Target, a KaiC-like domain-containing protein from Archaeoglobales: MSMNSLLLISEDGLDSSSILVDISSSVSDMVIWVASEPPDVISKVIDAYDLKGRIHVLSLIQSRKYKSVNVNNLSEIGILLSKISEGMEDFVVLMTAIPELLLIHGLERTYVFLMNVIGKTTNQGRKFIGGITKDAQNKRDEIMISRLFSIVLRYRKWLEGEKWVRNLIIETPIGDLDKDVVELYLRENRIVIPKNVKDAIVHELMD

Starting design, a 78-residue minibinder: GERERHARRLREIRRAYREGASDTFIFRHLAHLFRKLGLDAVLDRRGLAFMKSSSSDEAVDAFLEALFAEAERRLGVS

Backbone model:
């Protein structure tokens, strides 16, 4: 359906947020982050990637740090995205709240909402990046949500002995990549995506 | 030629499915192939029906097998 969109499927919330913020900030100067993560996690990721002043947060969790948005009100989310983006020359939308939308509204309403907001964003020449931070949704919902995005990635992390292994799985064909699985590294509070892989993902997002 | 290349790709996707690749991986690779085969309308119609169907594992498998069958029919393979 929409070019210029990416979904990350992950079971690890903090690593997922780091990967998504890295990709988002590589695509645009400004990130509008519709976030379900705890405020402290949001702050930690922003600090780790040195992105203060480059991220506008709409948080599902009420806090003094970030403007909150009501997950029960899809229209409010859409209106606030339009309002915040109105004055921006360059931005990407990052939506990590999708699992919460699925839980509250079900598949059909969430699908229609995402189709509309992704379409509006990408028709303006902007990028849309989504995250599913829990792999607890049923397989049908995951498949159907994935259909709305042009690039789909999966993140997995597991322990081998005393070492964490972190893999990014390419779930859609990406032009120049000849592998479906890429190892990621934790370095200095960041999840490092190998440069050739990140460049290919960013290039595919840019069309 | 091009038909043979697509048939080979379809076989590779079926092999990945048998070997345990995620259902999302299989769906997305089939969707990519459907676009190359001019089957976007078929994919859209089946996707809409799937969204309204049961979320059971059996329904997911049936959906993916139906997509395989559509591609196999288009390519003249079985």
């Amino acid at each position: 359906m929409s070019m210029n969109s990416l979904l990350l499927i992950s079971e690890d919330g903090l690593d997922s947020s780091s990967i998504l913020v890295d990709i988002s900030s590589s695509v645009s100067d400004m990130v509008i982050w519709v976030a379900s993560e705890p405020p402290d996690v949001i702050s930690k990721v922003i600090d780790a990637y040195d992105l203060k002043g480059r991220i506008h947060v709409l948080s599902l969790i009420q806090s003094r740090k970030y403007k909150s948005v009501n997950v029960n009100n899809l229209s409010e989310i859409g209106i606030l995205l339009s309002k915040i983006s109105e004055g921006m020359e360059d931005f990407v939308v990052l939506m990590t709240a999708i699992p919460e939308l699925l839980l509250i509204h079900g598949l059909e309403r969430t699908y229609v909402f995402l189709m509309n907001v992704i379409g509006k964003t990408t028709n303006q020449g902007r990028k849309f990046i989504g995250g599913i931070t829990k792999d607890a949704q049923n397989k049908r919902d995951e498949i159907m949500i994935s259909r709305l995005f042009s690039i789909v990635l999966r993140y997995r992390k597991w322990l081998e002995g005393e070492k964490w292994v972190r893999n990014l799985i390419i779930e859609t064909p990406i032009g120049d990549l000849d592998k479906d699985v890429v190892e990621l590294y934790l370095r200095e509070n960041r999840i490092v995506i190998p440069k050739n892989v990140k460049d290919a993902i960013v290039h595919e997002l840019m069309d | 030629g091009e038909r043979e290349r697509h048939a080979r790709r379809l076989r590779e996707i079926r092999r990945a499915y048998r070997e345990g690749a995620s259902d999302t991986f299989i769906f997305r690779h089939l969707a990519h192939l459907f676009r190359k085969l001019g089957l976007d309308a078929v994919l859209d119609r089946r996707g809409l029906a799937f969204m309204k169907s049961s979320s059971s594992d059996e329904a997911v498998d049936a959906f993916l097998e139906a997509l395989f069958a559509e591609a196999e029919r288009r390519l003249g393979v079985s």

The site centred on the target helix spanning Lys139 to Arg147, where hydrophobic Ile143 and Met144 lay among charged side chains. One flank comprised Ile9, Val152, Ile170 to Pro173 and Asp180, and the other Leu107, Glu108 and Tyr111. The binder covered it with helices 2, 3 and 4 and adjoining loops. Apart from Ile9, all target residues named here are numbered above 100.

Each candidate was compared with the parent, the best design up to that point. All structures and effects were computed by prediction, and none was measured.

## Candidate 1: V60F

Val60, in helix 4, packed against target Lys139 and Arg140. Predicted binding with V60F worsened sharply. No reliable complex emerged, possibly because the ring was too large for the space beside these side chains.

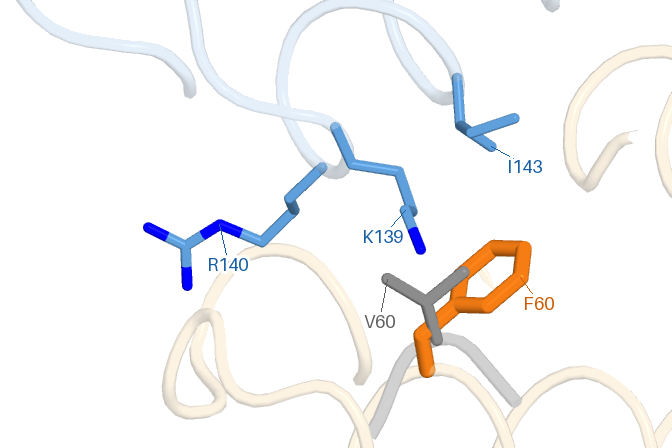
V60F near Lys139, Arg140 and Ile143, with the old side chain gray, the new one orange and target residues blue. In every panel, a dashed line is a polar contact in that particular model; a bond that most other predictions lack is treated as absent in the text.

## Candidate 2: S54E

Loop residue Ser54 only grazed target Arg140. S54E was likely a wash, and the parent was retained. Glutamate remained just as peripheral and formed no salt bridge, which probably explained its indifference.

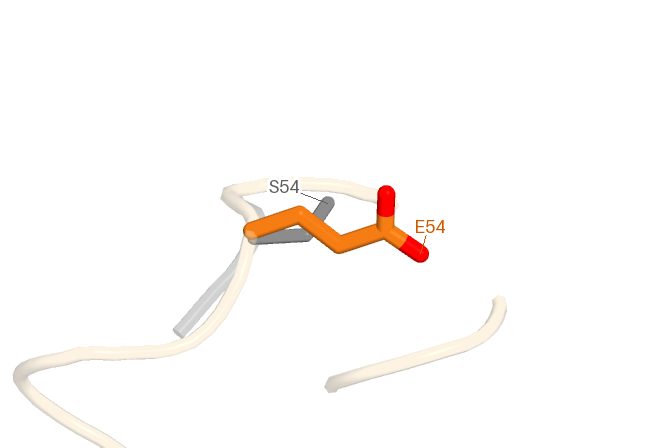
S54E, with no target residue close enough to be drawn.

## Candidate 3: T24R

Thr24, in helix 2, lay against target Ile9 and hydrogen-bonded to Glu142. Predicted affinity following T24R turned out far lower. Arginine formed salt bridges with Glu142 and Glu171 but approached the positive Lys134 and Arg154. Binder Ser22, Phe25 and Arg28 each lost a contact, suggesting that its bulk displaced its neighbours.

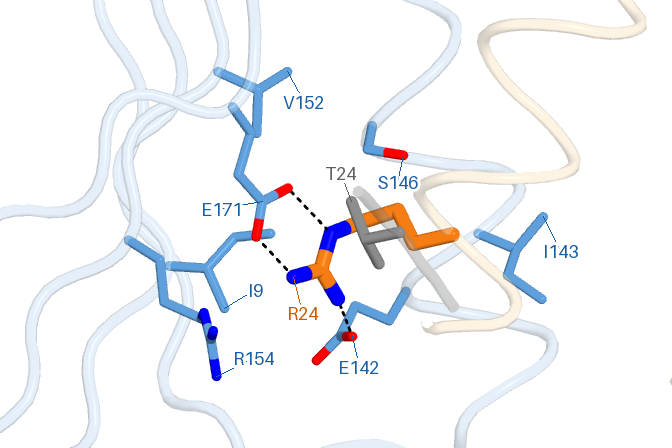
T24R among Ile9, Glu142, Arg154 and Glu171.

## Candidate 4: S22T+F50Y

Loop residue Ser22 hydrogen-bonded to target Glu171, while Phe50, in helix 3, packed on Arg140, Ile143 and Met144. Against the parent, S22T+F50Y was predicted to be weaker. Thr22 added a hydrogen bond to Arg154, but Tyr50 lost Ile143. A hydroxyl may have suited this hydrophobic patch poorly, although the mutations were not separated.

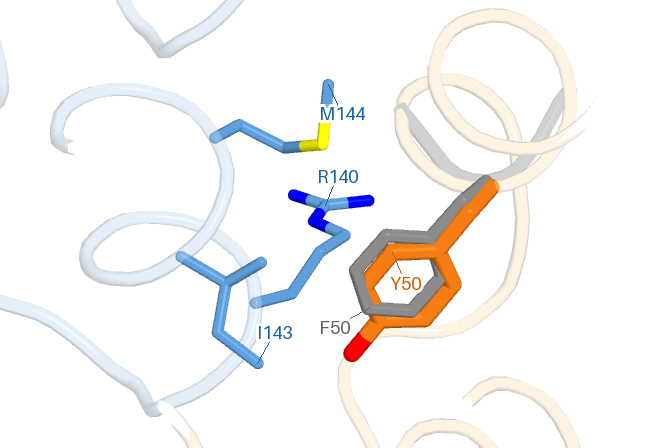
F50Y beside Arg140, Ile143 and Met144.

## Candidate 5: L43K

Leu43, in helix 3, had no persistent contact with the target. In this binder, L43K greatly reduced predicted binding and left the pose uncertain. The contacts offered no explanation, though lysine might have disturbed the binder's own packing or repelled target Arg147.

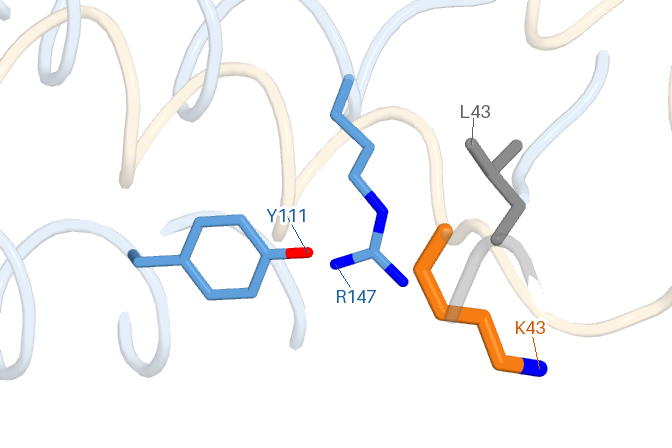
L43K laid onto the parent's pose, near Tyr111 and Arg147.

## Candidate 6: F25Y+V60Y

Phe25, in helix 2, rested on target Glu171 and Asp180, and Val60 on Lys139 and Arg140. The predicted effect of F25Y+V60Y was that binding became much weaker. The binder could not be placed reliably. Given candidate 1, an aromatic ring at position 60 may have sufficed to cause this.

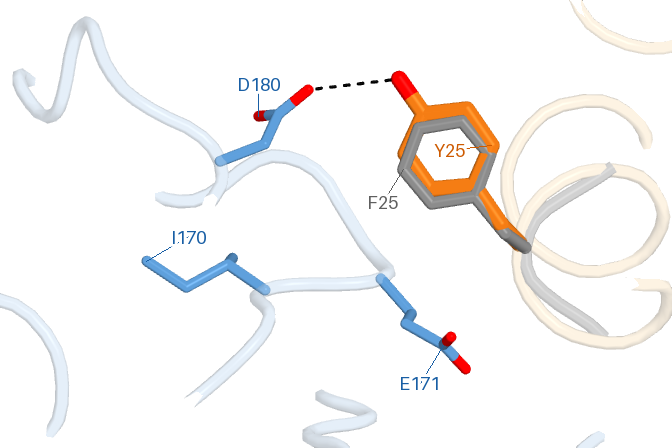
F25Y near Ile170, Glu171 and Asp180.

## Candidate 7: F25H+V60F

The same positions changed again, Phe25 by the target's acidic pair and Val60 by its basic pair. Modelled binding with F25H+V60F worsened severely, with no dependable pose. Because V60F alone had behaved similarly, little could be inferred about histidine.

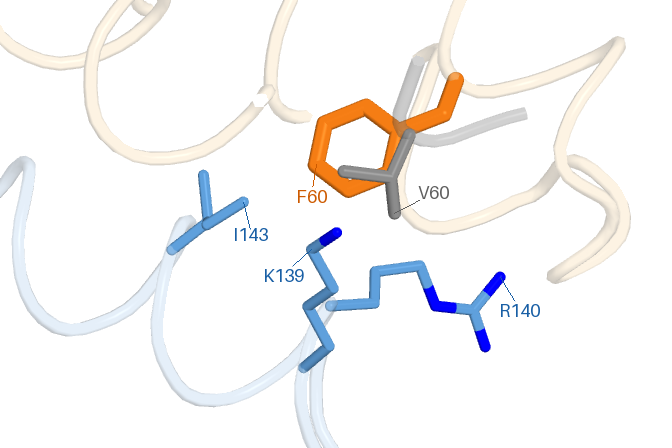
V60F beside Lys139, Arg140 and Ile143.

## Candidate 8: F27V

Phe27, in helix 2, packed on target Ile143 and Arg147. F27V was likely a major setback. Valine still reached both, but binder Ser22 and Phe25 lost Glu171, and Arg28 no longer packed on Ser146. The large ring probably held helix 2 in position.

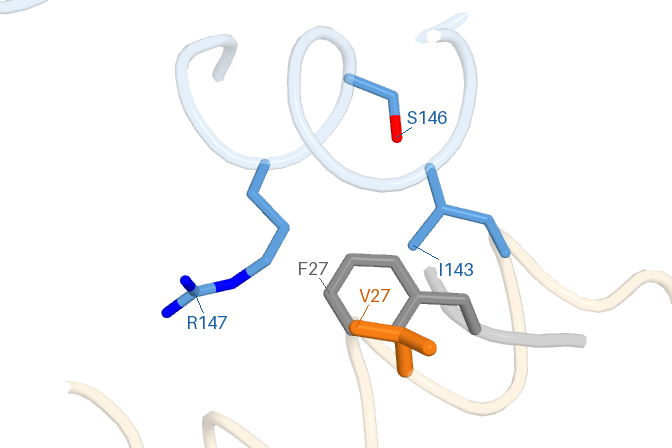
F27V facing Ile143, Ser146 and Arg147.

## Candidate 9: H32L+M51Y

His32, in helix 2, touched target Pro173. Met51, in helix 3, lay among Leu107, Glu108, Tyr111 and Met144, its backbone hydrogen-bonded to Arg140. Computed affinity following H32L+M51Y turned out much lower. Leu32 kept Pro173, whereas Tyr51 lost Tyr111. A rigid ring may have fitted less well than flexible methionine, though neither mutation was tested alone.

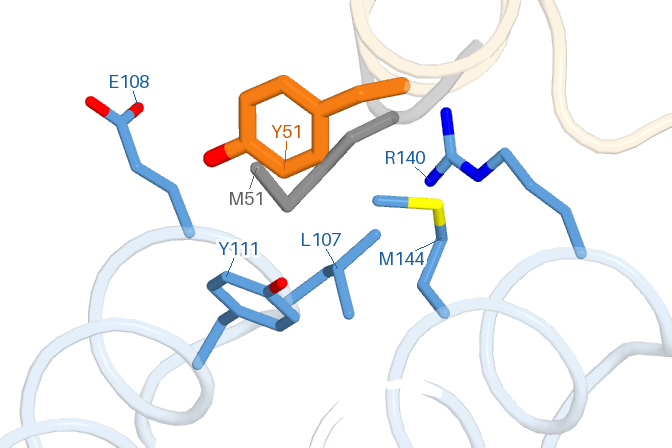
M51Y among Leu107, Glu108, Tyr111 and Met144.

## Candidate 10: D23E+T24H+K52R

Asp23 (helix 2) and Lys52 (helix 3) formed salt bridges with target Lys139 and Glu108 respectively, and Thr24 contacted Ile9 and Glu142. Relative to the parent, D23E+T24H+K52R was predicted to be weaker. Both bridges survived, and His24 exchanged Glu142 for hydrogen bonds to Ser146 and Glu171. The neighbouring contacts lost with T24R vanished again, hinting at crowding at position 24.

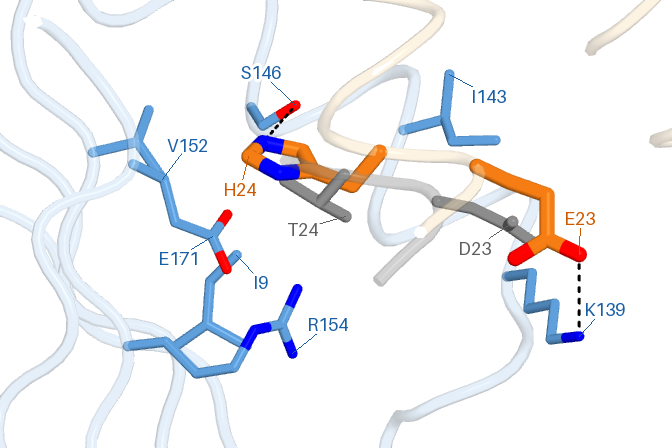
T24H and D23E near Ile9, Lys139, Ser146 and Glu171.

## Candidate 11: D23I+F50Y

Asp23 paired with target Lys139, and Phe50 covered Arg140, Ile143 and Met144. Here, D23I+F50Y reduced predicted binding substantially. Ile23 packed on Lys139 and Ile143 but could not form the salt bridge, and Tyr50 again missed Ile143. Either loss could have contributed.

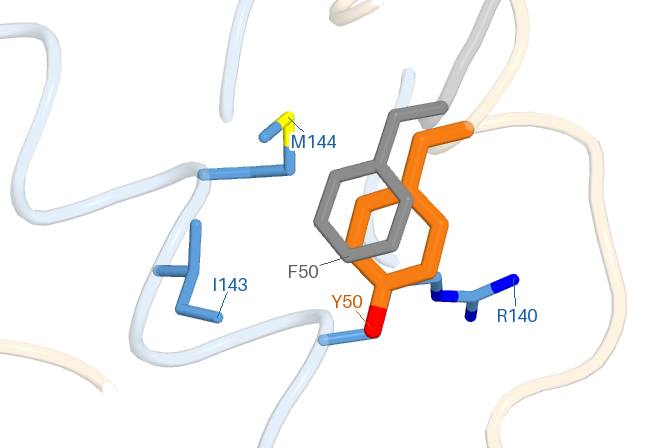
F50Y next to Arg140, Ile143 and Met144.

## Candidate 12: K52R+D57M+F63L

Lys52 bridged to target Glu108. In helix 4, Asp57 bridged to Lys139 and Phe63 brushed Ile143. The effect of K52R+D57M+F63L was far weaker predicted binding, without a credible pose. Arg52 had kept its bridge in candidate 10, so the lost Asp57 charge or altered packing around position 63 seemed likelier causes.

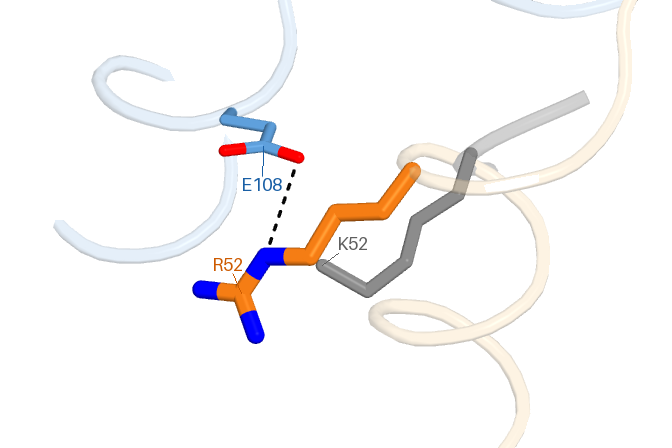
K52R beside Glu108.

## Candidate 13: G47L

Gly47, in helix 3, made only marginal contact with target Met144. Predicted binding with G47L improved, and this candidate became the parent. Leucine packed on Met144 and Arg147, probably filling space that glycine had left open; it also generally favours helices more than glycine does.

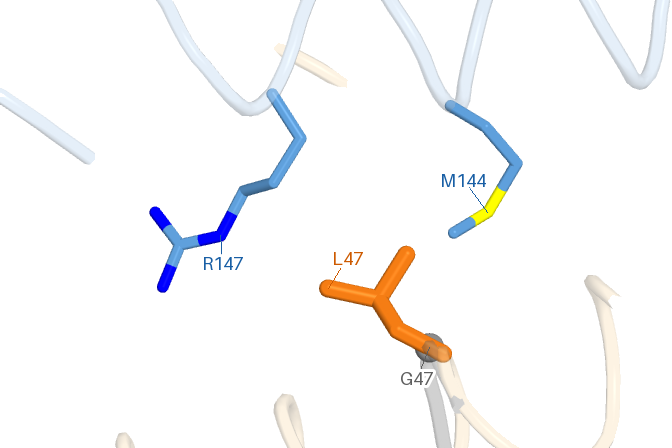
G47L against Met144 and Arg147.

## Candidate 14: F25R+S55G

Phe25 lay on target Glu171 and Asp180, with a backbone hydrogen bond to the former, and loop residue Ser55 touched Asn138 and Arg140. F25R+S55G was likely an improvement, and both mutations were carried forward. Arg25 formed salt bridges with both acids and hydrogen-bonded to the Ile170 backbone, while Gly55 largely withdrew from the target. Charge complementarity was the plausible cause, although S55G was not isolated.

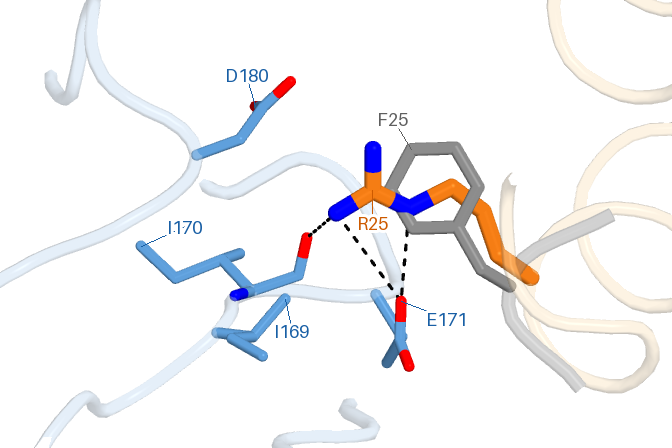
F25R near Ile170, Glu171 and Asp180.

## Candidate 15: R25E+K52L+F63G

Arg25 bridged to target Glu171 and Asp180, Lys52 bridged to Glu108, and Phe63 skimmed Ile143. Predicted affinity following R25E+K52L+F63G turned out far lower, and the pose became unreliable. Repulsion at position 25, the uncharged Leu52 or a cavity within the binder at position 63 could each have been responsible.

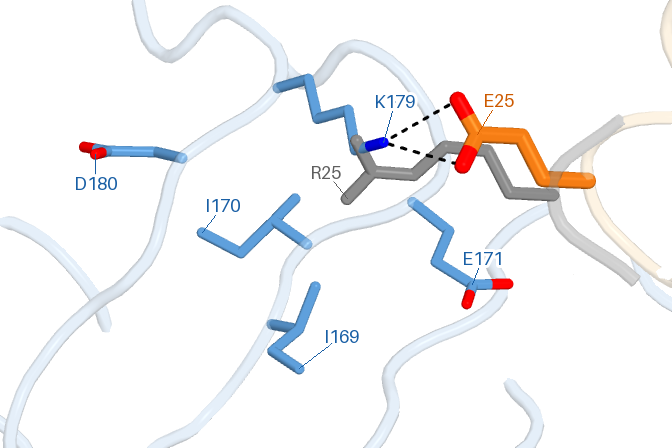
R25E near Glu171, Lys179 and Asp180.

## Candidate 16: T24V+R28K+F50L

Thr24 hydrogen-bonded to target Glu142, and Phe50 packed on Arg140, Ile143 and Met144. Arg28, in helix 2, bonded to the backbone of Ser146, Phe149 and Ser150 and lay against Val152 and Thr172. Compared with the parent, T24V+R28K+F50L was predicted to be stronger, and replaced it.

Val24 packed on Ile9, Glu142 and Ile143. Lys28 kept all but the Ser150 bond, and Leu50 retained its predecessor's contacts. Valine, similar in size to threonine but apolar, may have suited the two isoleucines, though the credit could not be apportioned.

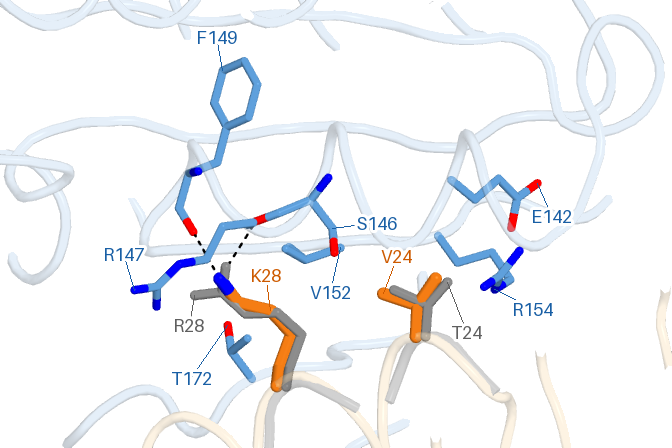
R28K and T24V near Glu142, Ser146, Phe149, Val152 and Thr172.

## Candidate 17: L47G+L50F

Leu47 packed on target Met144 and Arg147, and Leu50 on Arg140, Ile143 and Met144. Restoring the original residues with L47G+L50F did not appreciably alter predicted binding, so the parent stood. Gly47 lost its packing, but Phe50 held the same partners and binder Leu43 reached Arg147. The larger ring may have offset the missing leucine, and the preceding gain probably owed more to positions 24 and 28 than to 50.

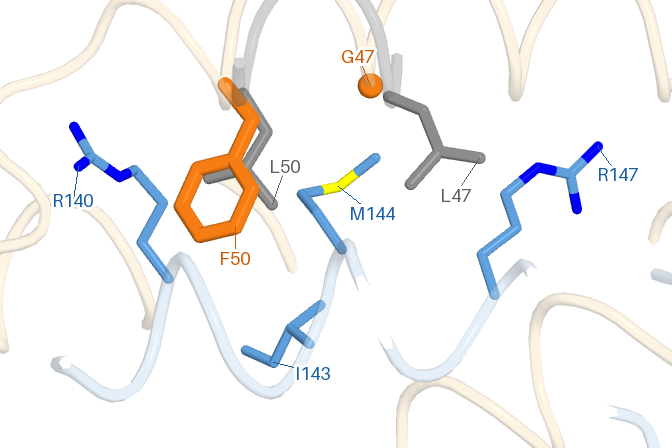
L50F and L47G beside Arg140, Ile143, Met144 and Arg147.

## Candidate 18: K28D+K52R+D57S

Lys28 bonded to the target backbone at Ser146 and Phe149, Lys52 bridged to Glu108, and Asp57 now simply packed on Lys139. The computed effect of K28D+K52R+D57S was that binding became much weaker. Asp28 retained only Thr172, and neither Arg52 nor Ser57 held a lasting contact. Short, negative aspartate cannot donate hydrogen bonds to backbone carbonyls, which probably accounted for part of the loss.

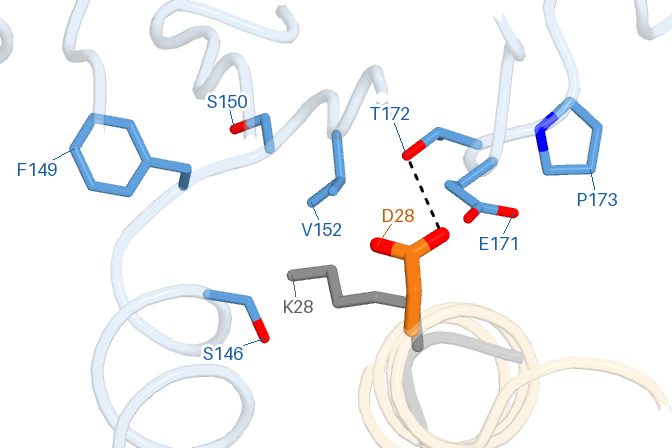
K28D near Ser146, Phe149, Val152 and Thr172.

## The resulting design

Candidate 16 was the best overall, carrying T24V+F25R+R28K+G47L+F50L+S55G. Its interface was modelled with confidence, and its predicted binding far exceeded that of the starting design.

Final sequence: GERERHARRLREIRRAYREGASDVRIFKHLAHLFRKLGLDAVLDRRLLALMKSSGSDEAVDAFLEALFAEAERRLGVS

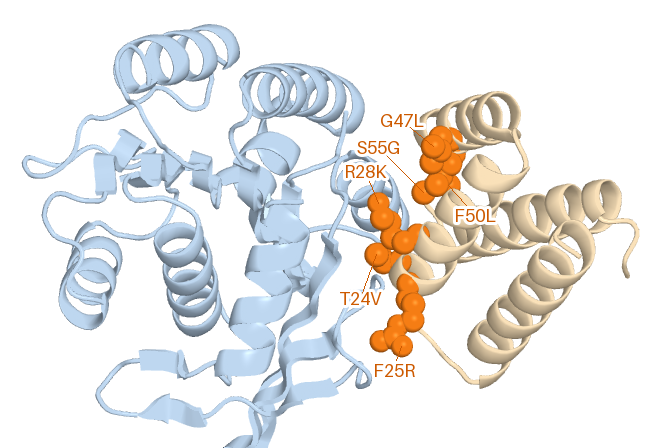
The final complex, with the target pale blue, the binder pale orange and side chains differing from the start as orange spheres.

The predictions favoured a hydrophobic centre over target Ile143 and Met144: a large ring at binder position 27, leucine or phenylalanine at 50, and flexible methionine at 51 reaching towards Tyr111. Leucine at 47 helped alongside Phe50 at first but later appeared dispensable. Positions 24, by Ile9, and 60, by Lys139 and Arg140, were best served by compact valine.

Around this centre, the favoured designs matched the target's polar groups, with arginine at 25 for Glu171 and Asp180 and a long, positive hydrogen-bond donor at 28 for the backbone of Ser146 and Phe149. They also kept Asp23 and Asp57 by Lys139, Lys52 by Glu108, and the unvaried Asp44 by Arg147.

The predictions disfavoured arginine at 24, valine at 27, lysine at 43 and aromatic rings at 60. Less certainly, since these mutations came only in combinations, they argued against histidine at 24, acids at 25 or 28, tyrosine at 50 or 51, and shrinking Phe63.